# Changing a nanobody against a bacterial 2Fe-2S protein

The target is a bacterial 2Fe-2S ferredoxin-type domain-containing protein: MGGTNPYIQKAEVELPTKAYRVTFIFPDKSEREVIVQPDRIPYGHTGLPGSILDIAMGNGVELEHVCGGVCACSTCHVMVKKGLETCNEGTDDEFDQLDEAPVTTLQSRLGCQCVPNGSADVVVEIPAVNKNLVKEGH

The starting nanobody, numbered sequentially along its chain: QVQLQESGGGLVQAGGSLRLSCAASGYTVSILTSGWYRQAPGKEREFVAAIKSKGKTTYADSVKGRFTISRDNAKNTVYLQMNSLKPEDTAVYYCAAKLRSGRGKIYWGQGTQVTVSS

Backbone model:
């Protein structure tokens, strides 16, 4: 139910089979490490099961998601600094939403759609967000 | 298949300018984003600049106002104009591209050395 949009192409996902680490880097450069346990996935109802957003919400990491994690906005935008190759392939719908984000790099993904497979540790940077930019999800 | 070839690197005095080029081949599908990253000795590769298919640009804070990314779609070439160069800009510069057909995969060039002497 949560984390999907029935009117867009469904993301292909390979869920992790062993524990791995996700390190979140915040705009102030502080870091938070989370050990992702496969048997805890999904952590909740926001974002695809095992997505960066699912993990963040389940572990008390603040990550905006105005559309509720259903690939209908870009507010859950993150940059996968390490471990991007372990993440599922993006869909055209994700890329369309990223195209609307104000500041992106080639490592940009939507946190609600980006699911690491656990084969390596992952480092995710949360971009500095202008609060006026969160209106995309109305 | 997708191949990126950098050129234009070299040695330049502080305050000088260089223009890097990145020629892309082996694809026929729209580019989502092209960009430049750099890696200095002993440091991790860091973002420098990106340009989206519709022309919107993004720069690292350390290069804003000095570097300009641009693209010539007819030549499948991305440029990085580097002005007011500083010794801190010394690094290997890597061209990168993200294609819709690559489903978000980043394709990398082999790198070109830029050395800024004081």
């Amino acid at each position: 139910m949560g984390g999907t949009n029935p009117y867009i192409q469904k993301a292909e996902v390979e869920l992790p089979t062993k524990a791995y680490r996700v390190t979140f880097i915040f705009p102030d450069k502080s870091e938070r490490e989370v050990i992702v346990q496969p048997d805890r996935i999904p952590y909740g109802h926001t974002g695809l099961p095992g997505s960066i957003l699912d993990i963040a919400m389940g572990n008390g990491v603040e990550l905006e998601h105005v559309c509720g994690g259903v690939c209908a906005c870009s507010t859950c935008h993150v940059m996968v600094k390490k471990g991007l190759e372990t993440c599922n392939e993006g869909t055209d719908d994700e890329f369309d939403q990223l195209d609307e984000a104000p500041v992106t790099t080639l490592q940009s993904r939507l946190g609600c759609q980006c699911v690491p497979n656990g084969s390596a540790d992952v480092v995710v940077e949360i971009p500095a967000v202008n609060k006026n930019l969160v209106k995309e999800g109305h | 298949q997708v191949q990126l070839q950098e050129s234009g690197g070299g040695l330049v005095q502080a305050g000088g300018s260089l223009r890097l080029s990145c020629a892309a081949s082996g694809y026929t599908v729209s580019i989502l984003t092209s960009g430049w990253y750099r890696q200095a000795p002993g440091k991790e590769r860091e973002f420098v600049a990106a340009i989206k298919s519709k022309g919107k640009t993004t720069y690292a804070d350390s290069v804003k106002g000095r570097f300009t990314i641009s693209r010539d779609n007819a030549k499948n070439t991305v440029y990085l104009q580097m002005n007011s160069l500083k010794p801190e800009d010394t690094a290997v510069y890597y061209c990168a591209a993200k294609l819709r057909s690559g489903r978000g995969k980043i394709y990398w060039g082999q790198g070109t050395q830029v050395t800024v002497s004081s």

All structures and binding effects here are computed predictions, not experimental measurements.

## G35I/K54S/I106V

Is G35I/K54S/I106V worth synthesizing for tighter binding?

No, it is predicted to bind far worse than the baseline, the best design so far. Binder I106 in CDR3 rests against target L84, L106 and Q107, while G35 in CDR1 grazes target L106 and K54 in CDR2 has no lasting contact. The mutant has no reliable pose, so lost packing or crowding can only be suspected.

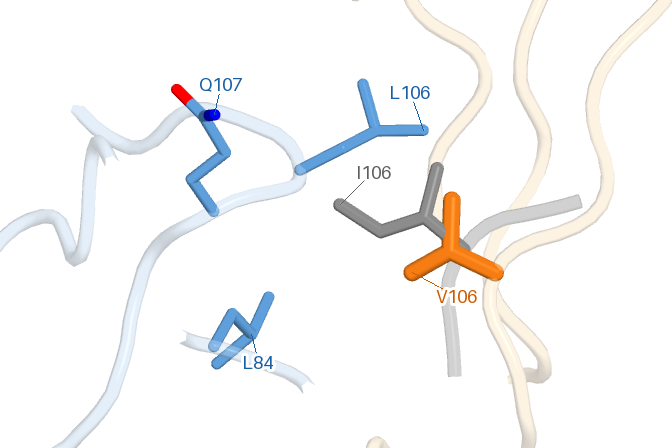
I106V laid onto the baseline pose near target L84, L106 and Q107, with the old side chain gray, the new one orange and target residues blue. The close-ups each come from a single predicted structure, whose polar contacts are dashed; the text follows the consensus of the predictions, so the two can differ.

## G35Y/A97M/I106N

Would G35Y/A97M/I106N be a step backward?

Yes, predicted binding worsens sharply, and the mutant's placement is uncertain. Binder G35 and A97 (CDR3) are small residues skimming target L106, perhaps with no room to grow. I106N also puts a polar amide into a largely hydrophobic contact. Any of the three could be responsible.

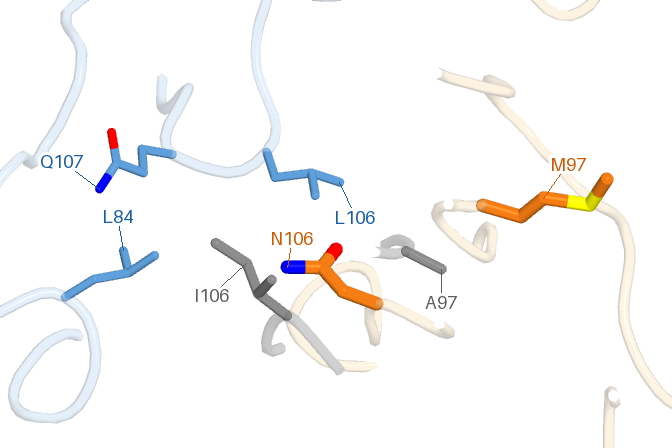
I106N and A97M near target L84, L106 and Q107.

## S34L/K54Y/G104E

Does S34L/K54Y/G104E give the target a stronger partner?

No, a much weaker one is predicted, with no dependable pose. Binder S34 (CDR1) lightly touches target L106, and G104 (CDR3) brushes target F95. Glutamate brings negative charge toward an acidic surface just as K54Y removes a positive charge, which may be a poor combination.

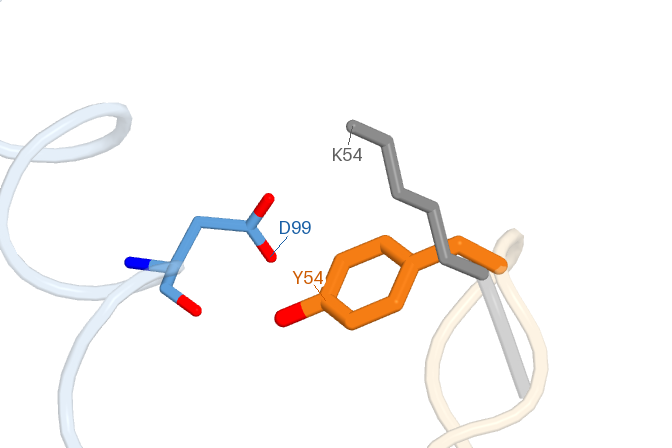
K54Y laid onto the baseline pose near target D99.

## L32H/S34T/T58R

Is L32H/S34T/T58R worth making?

No, computed binding is far poorer. Binder L32 in CDR1 lies against target F95, and histidine would make that contact more polar. S34T adds a methyl beside target L106, and T58R puts a long, charged side chain where CDR2 just reaches target P102, V103 and T104. Without a trustworthy pose, the cause stays open.

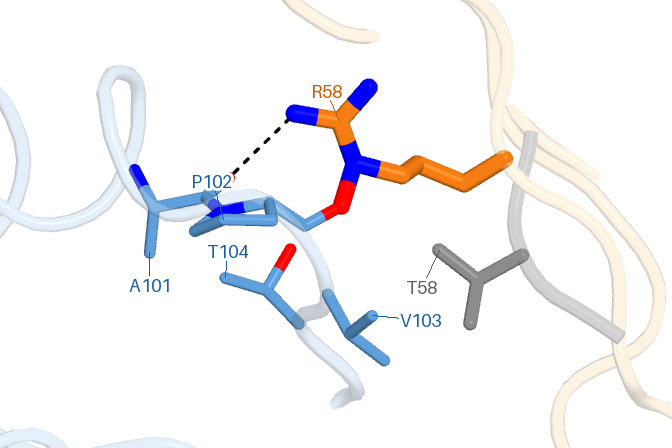
T58R near target A101, P102, V103 and T104.

## K52N/T58F/A96K

Would K52N/T58F/A96K set the binder back?

Yes, by a long way in the prediction, which finds no settled pose. Binder K52 in CDR2 hydrogen-bonds to the backbone of target L98, D99 and A101 and leans on T104. Asparagine may be too short to do the same. T58F and A96K (CDR3) also add bulk where the binder only skims the target, the latter near target L106.

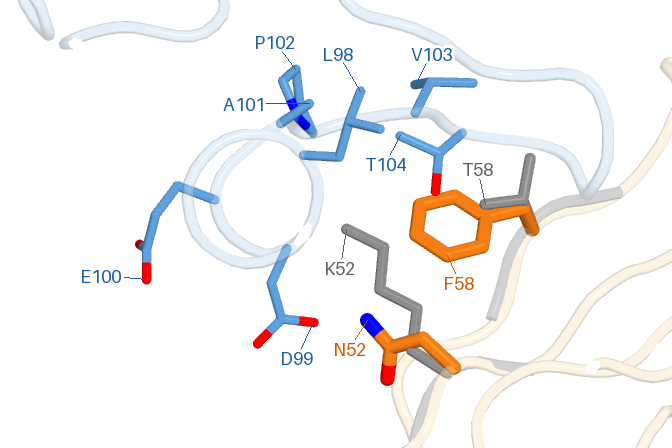
K52N and T58F laid onto the baseline pose beside target L98 through T104.

## S34H/K54E/T58I

Does the target gain a stronger partner in S34H/K54E/T58I?

No, the modelled partner is far weaker and cannot be placed reliably. None of these binder positions has a firm baseline contact, so lost contacts explain little. Possible costs include a ring crowding target L106, a charge reversal near an acidic surface, and the loss of binder T58's hydroxyl.

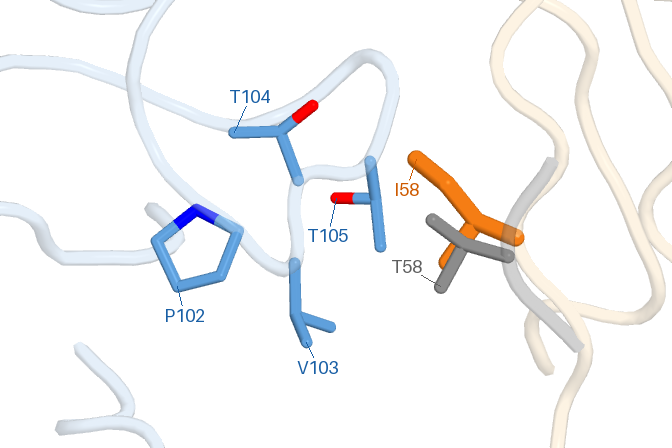
T58I laid onto the baseline pose near target P102 through T105.

## T33N/S34A/I106V

Does T33N/S34A/I106V merit synthesis?

No, it is expected to bind far worse. All three binder positions border target L106: T33 (CDR1) and I106 press against it, and S34 grazes it. Two changes remove a methyl group and the other a hydroxyl, which may loosen the fit around that leucine, though no convincing pose is available to confirm this.

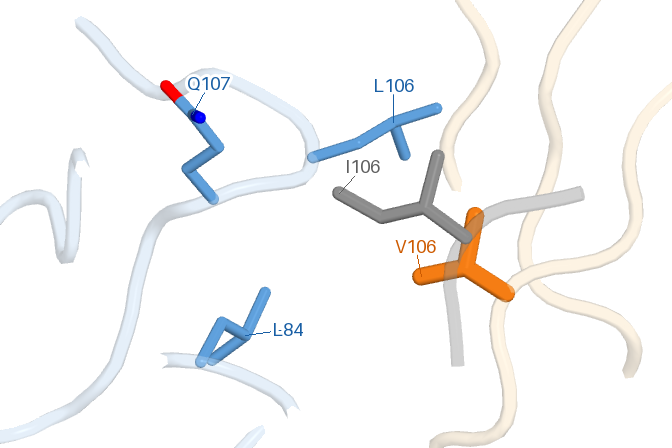
I106V near target L84, L106 and Q107.

## K52F/R103K/G104S

Would K52F/R103K/G104S be a step backward?

No, it is a predicted step forward and becomes the baseline. Binder F52 trades lysine's backbone hydrogen bonds for packing against target T104 and T105. In CDR3, K103 loses arginine's salt bridge to target E89 and the backbone bond to G90. Binder S104, where glycine offered little, nestles against target L84 and hydrogen-bonds to R109 and the N88 backbone.

Elsewhere, binder K56 gains a bond to the target A101 backbone, while binder R100 loses its packing and backbone bond with target D92. The new contacts at 52 and 104 plausibly outweigh the losses, but neither change is tested alone.

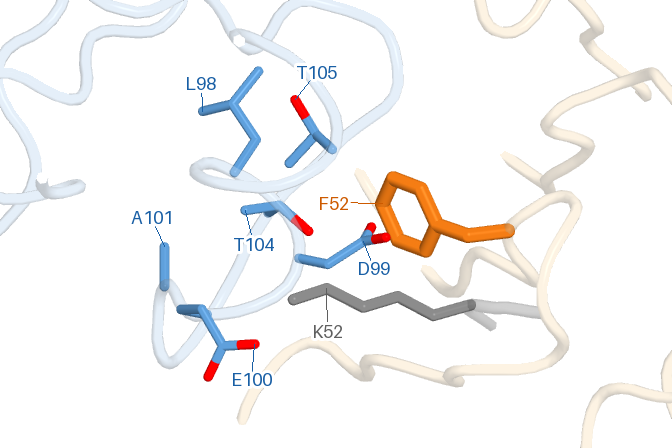
K52F near target L98 through A101, T104 and T105.

## S34Q/T58V/K103H

Is S34Q/T58V/K103H a stronger partner for the target?

No, it is predicted to be much weaker, with an unresolved pose. Binder T58 now hydrogen-bonds to the target T104 backbone, and valine has a similar shape but no hydroxyl. S34Q adds bulk beside target L106, and K103H largely removes a positive charge near target E89. Their effects cannot be separated.

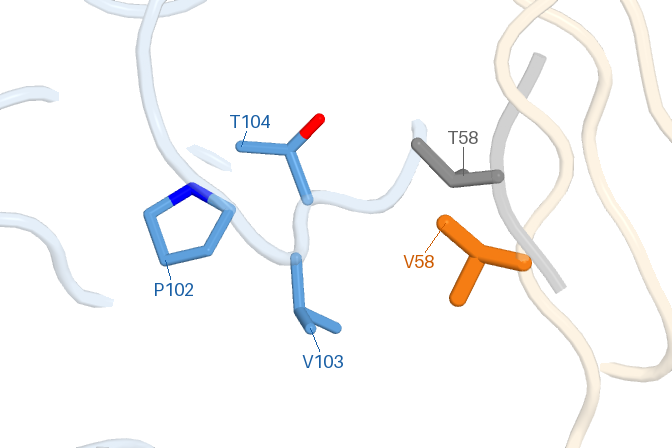
T58V near target P102, V103 and T104.

## F52S/K103G/S104P

Is F52S/K103G/S104P worth synthesizing?

No, predicted binding is worse. Binder S52 keeps none of the ring's packing on target T104 and T105, and G103, like lysine, hardly reaches target E89. Binder P104 sits against target L84 and E85 but loses serine's bonds to N88 and R109. Gains elsewhere, including a bond from binder K98 to the target L106 backbone, apparently do not compensate.

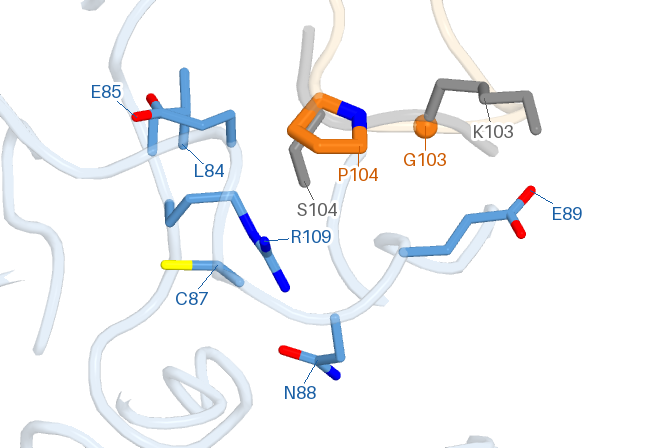
S104P and K103G near target L84, E85, C87, N88, E89 and R109.

## I106V

Would I106V alone be a step backward?

Yes, computed binding worsens. Binder I106 spans target L84 and L106, whereas valine, one carbon smaller, reaches only L106. Binder F52 also slips off target T105. Isoleucine's extra reach therefore seems useful, although this more moderate loss suggests valine is only part of the trouble in the earlier mutants containing it.

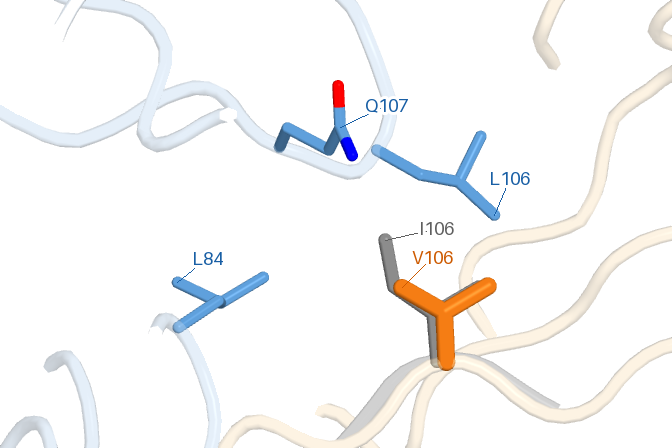
I106V near target L84, L106 and Q107.

## F52Y/Y59F/G102A

Does F52Y/Y59F/G102A offer the target a stronger partner?

No, a far weaker one is expected, and no credible pose emerges. F52Y adds a hydroxyl to the ring lying on target T104 and T105. Y59F removes one in CDR2 near target V103, and G102A may stiffen CDR3 beside target E89 and G90. The baseline contacts do not explain so large a drop.

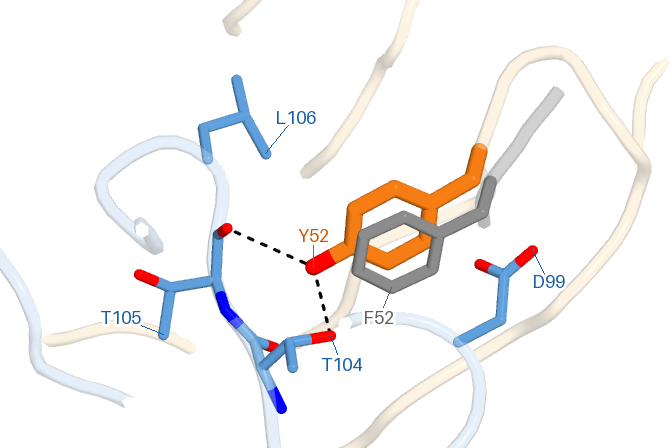
F52Y near target D99, T104, T105 and L106.

## T33M/K56R/T58S

Is T33M/K56R/T58S worth making for tighter binding?

Yes, it is predicted to bind better and takes over as the baseline. Binder M33 extends threonine's packing on target L106 to T105 as well. In CDR2, R56 keeps lysine's bonds to the target D99 and A101 backbone, adding bonds to T104 and the P102 backbone and a salt bridge with D99. Binder S58 preserves the bond to the target T104 backbone.

Binder L32, K98 and G102 also pick up contacts with target F95, L106 and E89 respectively, while F52 leaves T105. Arginine's many hydrogen-bond donors and methionine's reach probably both help, but the credit belongs to the set.

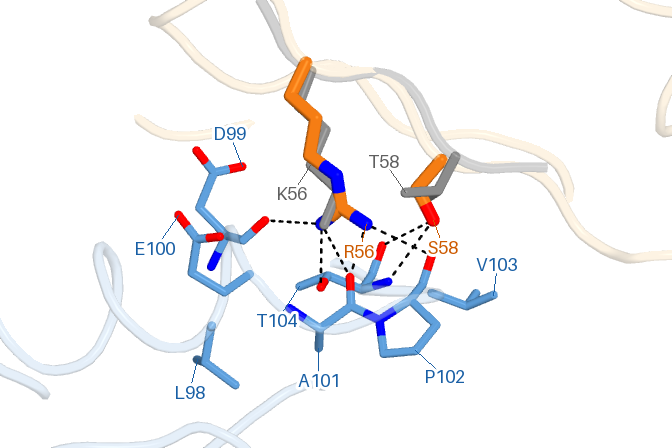
K56R and T58S beside target L98 through T104.

## K103R

Would K103R be a step backward?

No, the prediction shows a step forward, and this mutant becomes the baseline. By now binder K103 forms a salt bridge with target D92, lies on F95 and makes a backbone bond with E89. Arginine loses that bond but keeps the other two contacts, adds packing on D92 and hydrogen-bonds to the G90 and T91 backbone. Binder S104 also gains contact with target E85.

This isolated change restores the starting residue. Its broad guanidinium group seems better able than lysine's amine to engage several oxygens at once.

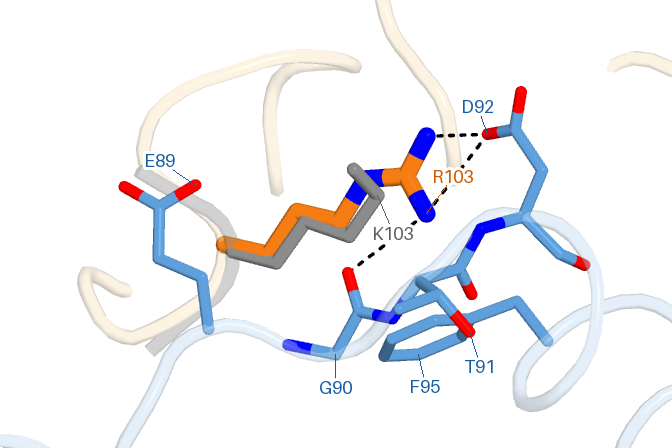
K103R beside target E89 through D92 and F95.

## L32V/F52T/G102N

Does L32V/F52T/G102N give the target a stronger partner?

No, a roughly equivalent one is predicted, so the baseline stays. Binder V32 falls away from target F95, and T52 only brushes D99 where phenylalanine covers D99 and T104. Binder N102 packs against target E89 in place of glycine's backbone bond.

Elsewhere, binder M33 reaches target T104, and binder S104 exchanges target E85 for L84 and R109. Binder K54 loses a salt bridge to target D96, and R103 its bond to T91. Gains and losses may cancel, suggesting that neither L32 nor F52 is indispensable.

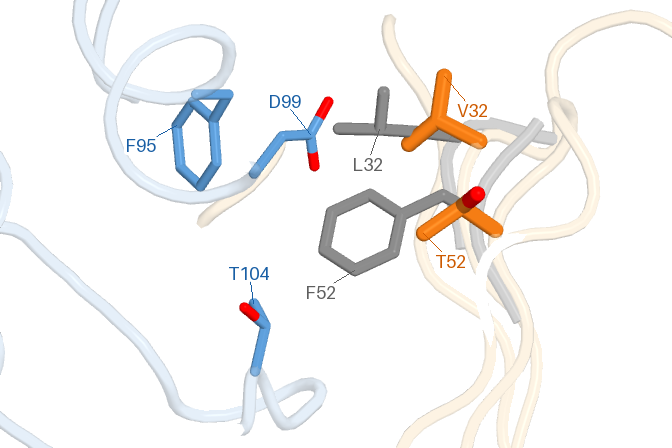
F52T and L32V near target F95, D99 and T104.

## The resulting design

The best design carries T33M/K52F/K56R/T58S/G104S. It is predicted to bind far better than the start, with a confidently modelled interface.

Its sequence: QVQLQESGGGLVQAGGSLRLSCAASGYTVSILMSGWYRQAPGKEREFVAAIFSKGRTSYADSVKGRFTISRDNAKNTVYLQMNSLKPEDTAVYYCAAKLRSGRSKIYWGQGTQVTVSS

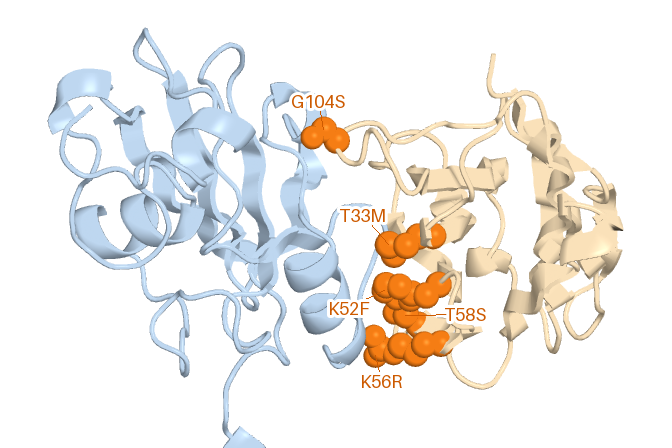
The whole final complex, with the target pale blue, the binder pale orange and side chains differing from the start shown as orange spheres.

## What the target wants

The predictions favor close packing around target L106, supplied by binder M33, Y37, K98 and I106, with Y37 and K98 also bonding to its backbone. Isoleucine at binder 106 is preferred to valine and reaches target L84 too. Framework F47 covers target V103 and T105.

Along the acidic helix and its flanking loops, they favor positive side chains: binder R103 at target D92, K54 at D96 and R56 at D99. Both arginines also bond to the target backbone. Small hydroxyl-bearing residues suit binder 58 and 104, facing the backbone of target T104 and of C87 and N88 respectively. Binder L32 and F52 add packing but appear replaceable in some combinations.

The predictions discourage enlarging binder G35, A96 or A97, replacing S34, removing the charge at 54 or the hydroxyl at 58, and adding acidic residues. These cautions are tentative, since each rests on mutants with several changes at once.